# Editing a minibinder against a DUF302 domain-containing protein

Target sequence: MYLIMPTISAADYSSAETVAKNMLLDPANNLGIQSADVSISTKQVTFNCITHLSVHETGAPLAEFGAFLSGALGTYISIIKAVPEVGDLLIVMKNSDGPTTSTMICPKAWVTGLDLTNENAVNELMLKVFQTMKNA

Starting binder sequence: QANPSILRVRLPTESGPLDVEIDYDEFVENFEDPDEDPEEIIEELAEEEVEELIEDGEIDEEDEEEVEELLYRLFERLLDYYYFFTGGKSVN

Structure prediction before any mutation:
Amino acid sequence: MYLIMPTISAADYSSAETVAKNMLLDPANNLGIQSADVSISTKQVTFNCITHLSVHETGAPLAEFGAFLSGALGTYISIIKAVPEVGDLLIVMKNSDGPTTSTMICPKAWVTGLDLTNENAVNELMLKVFQTMKNA
Amino acid sequence: QANPSILRVRLPTESGPLDVEIDYDEFVENFEDPDEDPEEIIEELAEEEVEELIEDGEIDEEDEEEVEELLYRLFERLLDYYYFFTGGKSVN
Repeated sequence: MYLIMPTISAADYSSAETVAKNMLLDPANNLGIQSADVSISTKQVTFNCITHLSVHETGAPLAEFGAFLSGALGTYISIIKAVPEVGDLLIVMKNSDGPTTSTMICPKAWVTGLDLTNENAVNELMLKVFQTMKNA
Repeated sequence: QANPSILRVRLPTESGPLDVEIDYDEFVENFEDPDEDPEEIIEELAEEEVEELIEDGEIDEEDEEEVEELLYRLFERLLDYYYFFTGGKSVN
């Protein structure tokens, strides 16, 4: 899978949060996100998302989830490029049609020095992040 | 609208990357009976998949335990994803 990599050009954390939120919600990227809040700090980057994945009970959810994860990780990497001192990523997902909340994490170390043109390295990153998934 | 149900995953084995295909629709059908233990089902599916990979020559028998563990962990997360989508219970 391939990351969706926005360019974030921001002078401060609040500007970066706004750009990242707009990227996550951009219809052209089609990440399946109904709403999103982005919090950026030196301790942690949090994407708090309400996702719209509930309409598919067949293989369609996997394609949309792949797009979601690709976009989220690409946005996180773009935040790091703009604000190098940010912390690890926490993704919080809530399904819009149900009570389930899920989390995934991406330690900053996993993306530091990552060759984004290496499809195997990108695939390994996405699998590692997916493997951190926990439902609450 | 008509998205494929096939998930293609590249597993990082000690012998190198291993490409596997999971039919998500077939996978989730195994969990329709609430009286069956999902962990036992996942173990059985991982054993069956690794046996097929060996029979097809995709992996050697000496890689069996590593690949089975990788598949088991993948299937645990796929079931968690399925439960997130459907509102069911987690295997965690």

All structures and binding outcomes here are predictions from modelled interfaces, not measurements.

## R73V/R77G

When introduced into the starting binder, R73V/R77G impaired predicted binding. Both edits lay in the binder's third helix, where R73 had grazed target Q131 and R77 had rested against target F130 and Q131. The variant could not be placed reliably on the target, and the effects of the two edits could not be separated.

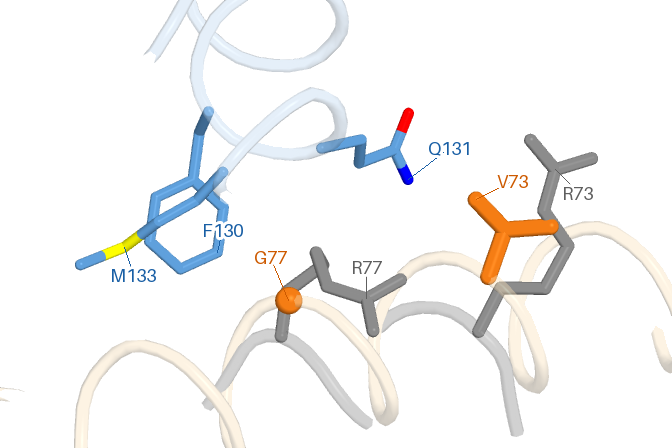
R77G and R73V near target F130, Q131 and M133, with old side chains gray, new ones orange and target residues blue. Each close-up shows one of several predicted models, with close polar atoms joined by dashes; some don't hold up in repeat predictions, and the text doesn't count them.

## Y24K/R77L

With Y24K/R77L, the binder appeared to bind far less tightly in the model. Y24, in the first helix, had contacted target L62, a greasy partner that lysine may suit poorly. R77 changed too, however, and no dependable pose emerged to clarify the cause.

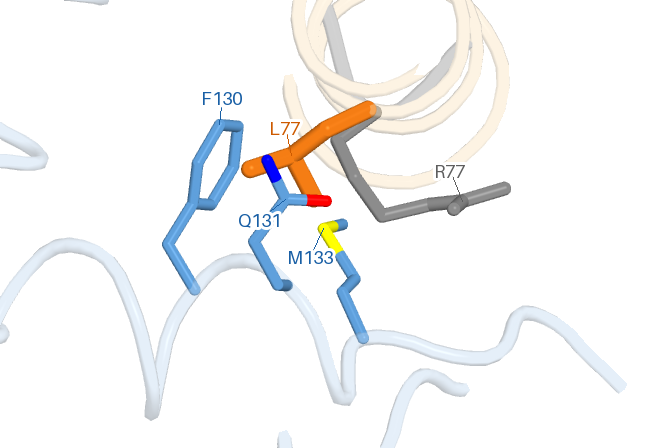
R77L, laid onto the earlier design's pose, near target F130, Q131 and M133.

## Y81I

For Y81I, the predicted binding call improved on the starting design. Y81, in the third helix, had hydrogen-bonded to the backbone of target P61 and touched target P61, L62, F65, F130 and M133. Isoleucine kept only the last three, while binder D80 settled against target M133 and N135. This hydrophobic patch may prefer a side chain without a hydroxyl, which is costly to bury. Y81I became the current lead.

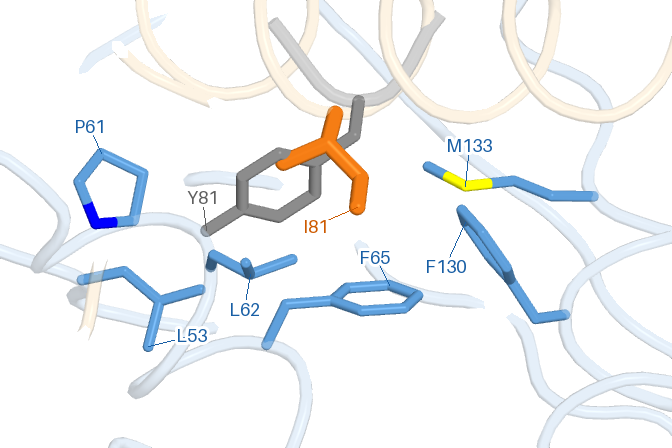
Y81I among target L53, P61, L62, F65, F130 and M133.

## R77G/F84W

The expected effect of R77G/F84W on affinity was strongly detrimental. In the current lead, R77 also hydrogen-bonded to the backbone of target M133. F84, further along the same helix, nestled among target L53, M93, K94, N95, T100 and S102. Removing one side chain and enlarging the other left no trustworthy pose.

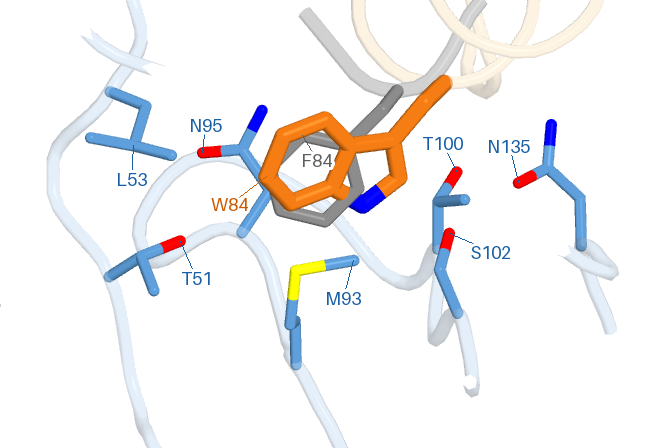
F84W near target T51, L53, M93, N95, T100, S102 and N135.

## R77G/I81F

With R77G/I81F, predicted binding went down sharply. These positions, one helical turn apart, had both contacted target F130 and M133. Phenylalanine is chemically reasonable for that surface, but without a credible pose neither edit could be judged individually.

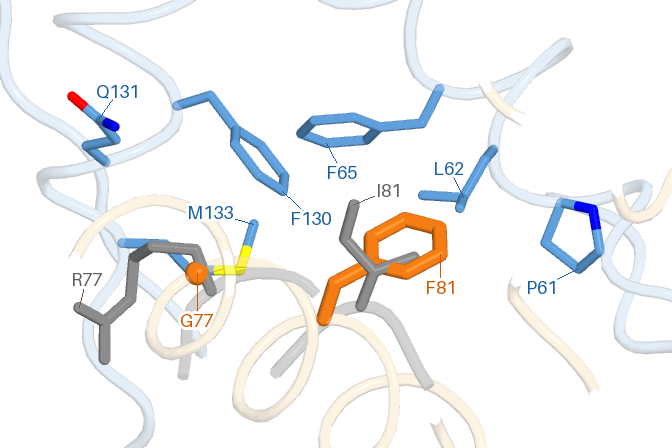
I81F and R77G near target P61, L62, F65, F130, Q131 and M133.

## R73W/F85L

Against the target, R73W/F85L made for an essentially unchanged binder in the prediction. W73 only brushed target Q131, as arginine had. L85, in the third helix, kept phenylalanine's contacts with target L53 and P61 and added target V55, suggesting that an aliphatic group could serve here. Elsewhere, gains such as binder P12 meeting target E124 came with losses, including binder F84's backbone hydrogen bond to target N95. Neither edit was kept.

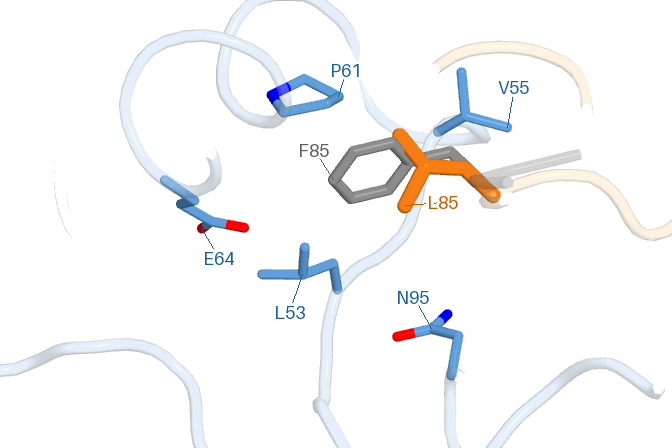
F85L near target L53, V55, P61, E64 and N95.

## P4T/F84S

When introduced into the current lead, P4T/F84S severely impaired predicted binding. Binder P4, in a loop, had only skimmed target T58, G59, L62 and A63, whereas F84 was extensively engaged around target M93 to N95. Replacing that ring with a small polar group was the likelier cause, though the edits were not separated and the pose was uncertain.

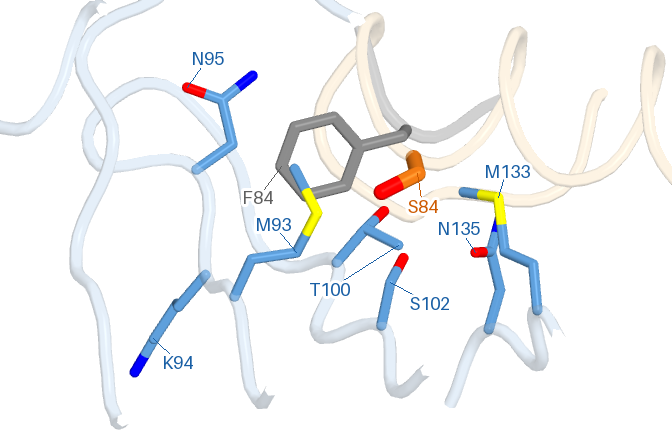
F84S, laid onto the earlier design's pose, near target M93, K94, N95, T100, S102, M133 and N135.

## F84W

With F84W alone, the binder was predicted to bind less tightly. Tryptophan retained target M93, K94, N95 and T100 and the backbone hydrogen bond to N95, but exchanged target L53 and S102 for T51. The larger ring may have fitted this site less comfortably.

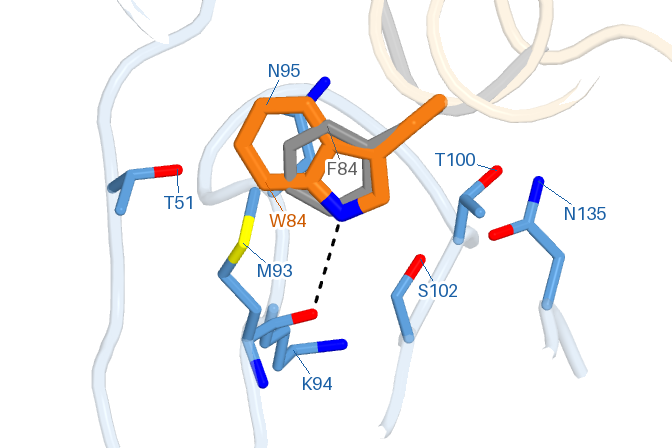
F84W near target T51, M93, K94, N95, T100, S102 and N135.

## T13L

For T13L, the computed binding call weakened relative to the current lead. Neither side chain at this binder loop position touched the target consistently, so the contacts offered no explanation.

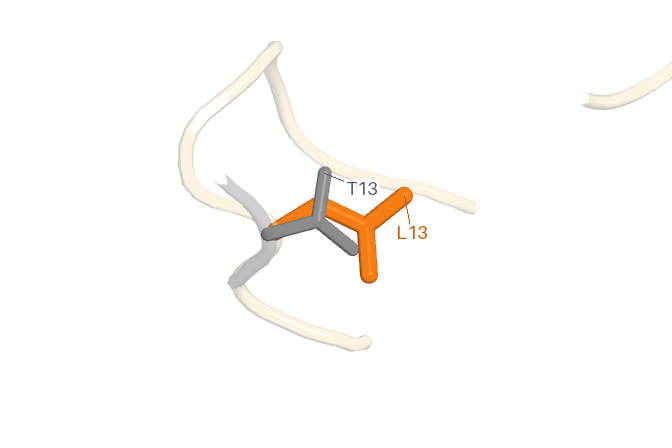
T13L, with no target residue close enough to be drawn.

## R73M/R77F

The predicted effect of R73M/R77F on affinity was highly detrimental. Both arginines, near target Q131, became hydrophobic, and phenylalanine could not reproduce R77's side-chain hydrogen bonding. No reliable pose was found, leaving the cause unresolved.

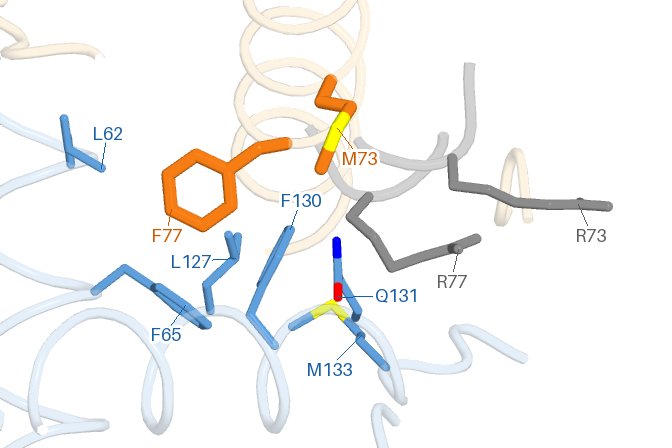
R77F and R73M near target L62, F65, L127, F130, Q131 and M133.

## R77G/D80N

With R77G/D80N, predicted binding went up. G77 gave up arginine's contacts, retaining only a glancing touch on target F130. One turn along the helix, N80 kept aspartate's backbone hydrogen bond to target N135 and formed another with the backbone of target M133. Unlike aspartate, asparagine has a side chain that can donate to a carbonyl, so it may have taken over R77's role. That could explain why R77G fared better in this pairing, although D80N was not tested alone.

Elsewhere, binder R10, P12 and L78 gained contacts with target N123, E124 and L62, respectively. Binder D25 let go of target T58 and G59, and F84 lost its backbone hydrogen bond. This design became the current lead, with Y81I retained.

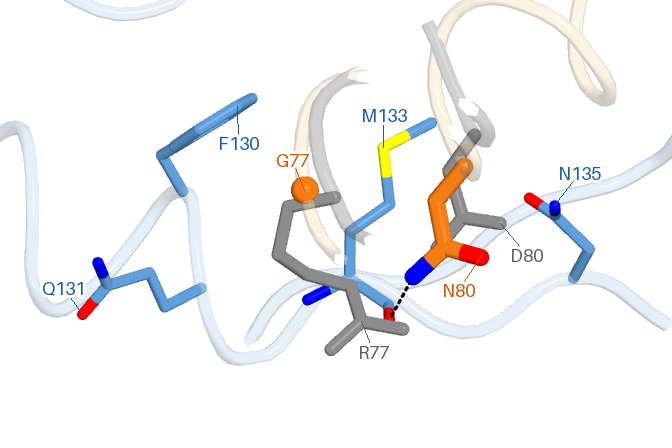
D80N and R77G near target F130, Q131, M133 and N135.

## L7E/I81F

Against the target, L7E/I81F made for a better predicted binder. In the binder's first strand, L7 had touched only target L62. E7 lay along target A60, P61 and L62 and hydrogen-bonded to the L62 backbone, plausibly through its carboxylate accepting from an amide. F81 added target P61 and M133 to the L62, F65 and F130 that isoleucine contacted in the current lead, restoring tyrosine's reach without its hydroxyl. Binder F84 and F85 lost touch with target M133 and S54, respectively. Neither edit could take sole credit, and both were carried into the new current lead.

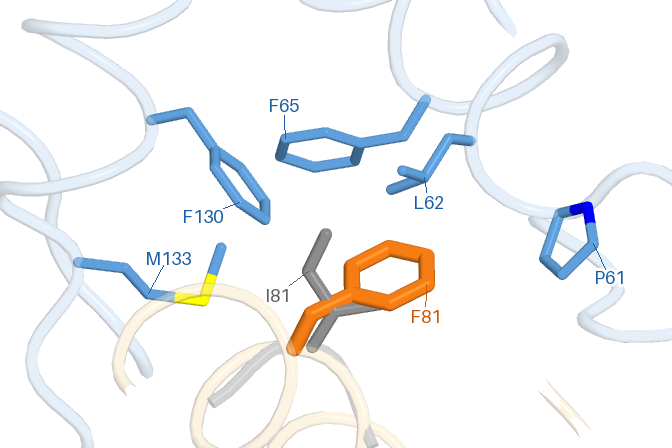
I81F among target P61, L62, F65, F130 and M133.

## P12K

When introduced into the current lead, P12K impaired modelled binding. Lysine preserved this first-strand position's contact with target E124 and added a salt bridge to it. An exposed ion pair often contributes little, and it may not have made up for losing proline's rigidity.

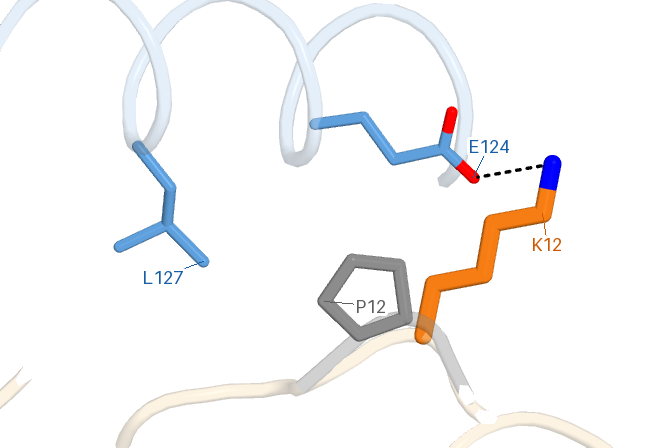
P12K near target E124 and L127.

## E47K/F84W

With E47K/F84W, the binder appeared to bind less tightly in the prediction. Position 47, in the binder's second helix, made no persistent target contact with either charge. W84 kept F84's partners, target M93, K94, N95 and S102, and added target T51, L53, T100 and T101, with hydrogen bonds to target M93, N95 and T100. Binder F81 gained target L53, while F85 lost target N95. The richer contacts did not account for the decline.

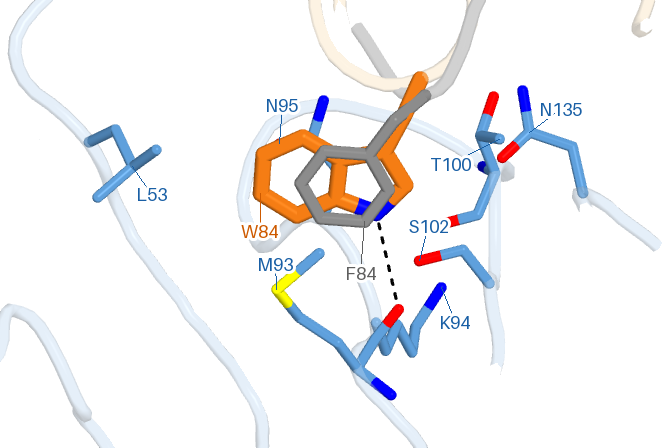
F84W near target L53, M93, K94, N95, T100, S102 and N135.

## I6W

For I6W, the predicted binding call weakened relative to the current lead. I6, in the first strand, had scarcely reached target G59. Tryptophan pressed against target L62, G66, M126, L127 and F130, the pose shifted, and binder L78 met target F130. Accommodating the bulky ring may have compromised the fit elsewhere.

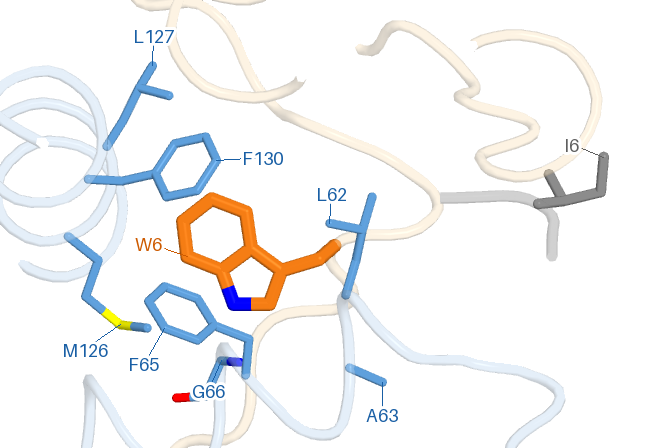
I6W, with the old binder laid onto the new pose, near target L62, A63, F65, G66, M126, L127 and F130.

## F84W

The expected effect of F84W on the current lead's affinity was detrimental. W84 formed the same expanded contacts as it had alongside E47K, so that charge reversal was not needed for a decline. Binder F85 again lost target N95, while N92 gained target K134. Tryptophan may have been too bulky to sit well beside its neighbors.

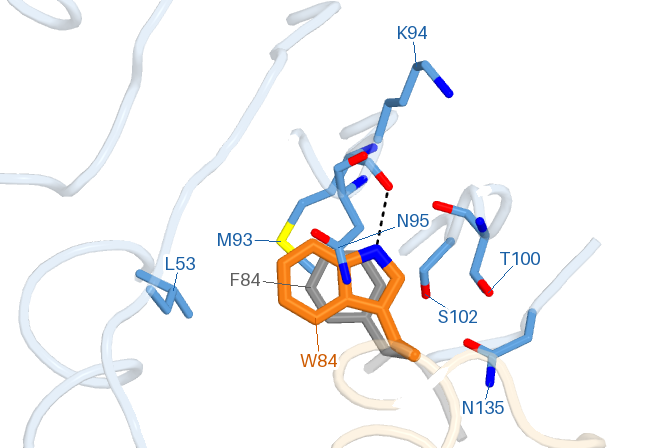
F84W near target L53, M93, K94, N95, T100, S102 and N135.

## What the predictions favor

The best design carried L7E/R77G/D80N/Y81F. It had a confidently modelled interface and was predicted to bind far better than the start.

Final binder sequence: QANPSIERVRLPTESGPLDVEIDYDEFVENFEDPDEDPEEIIEELAEEEVEELIEDGEIDEEDEEEVEELLYRLFEGLLNFYYFFTGGKSVN

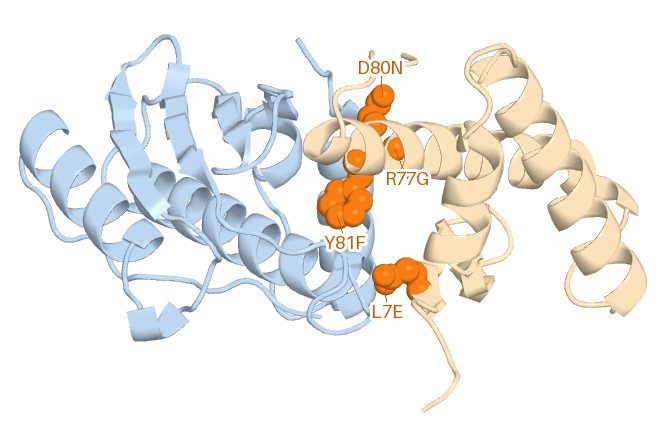
The whole final complex, with the target pale blue, the binder pale orange and side chains that differ from the start as orange spheres.

The predictions favored a hydrophobic face on the binder's third helix. Position 81 covered target P61, L62, F65, F130 and M133, and did best in designs with a nonpolar side chain, finally phenylalanine. Binder L78 also met target L62. Position 84 preferred phenylalanine to tryptophan against target M93, K94, N95 and S102. Position 85 covered target L53 and V55, with phenylalanine retained and leucine apparently tolerated.

Around that core, the favored designs offered polar partners to the target's backbone: binder E7 for target L62, and binder N80 for target M133 and N135. The binder's first strand also set V9, R10 and P12 against target L127, N120 and E124, respectively.

The predictions argued against tryptophan at binder positions 6 and 84, lysine at 12 and leucine at 13. Replacing R77 was favorable only alongside D80N, and the one design with a small polar residue at 84 fared very poorly. Extra contacts, even a salt bridge or hydrogen bonds, did not by themselves improve predicted binding.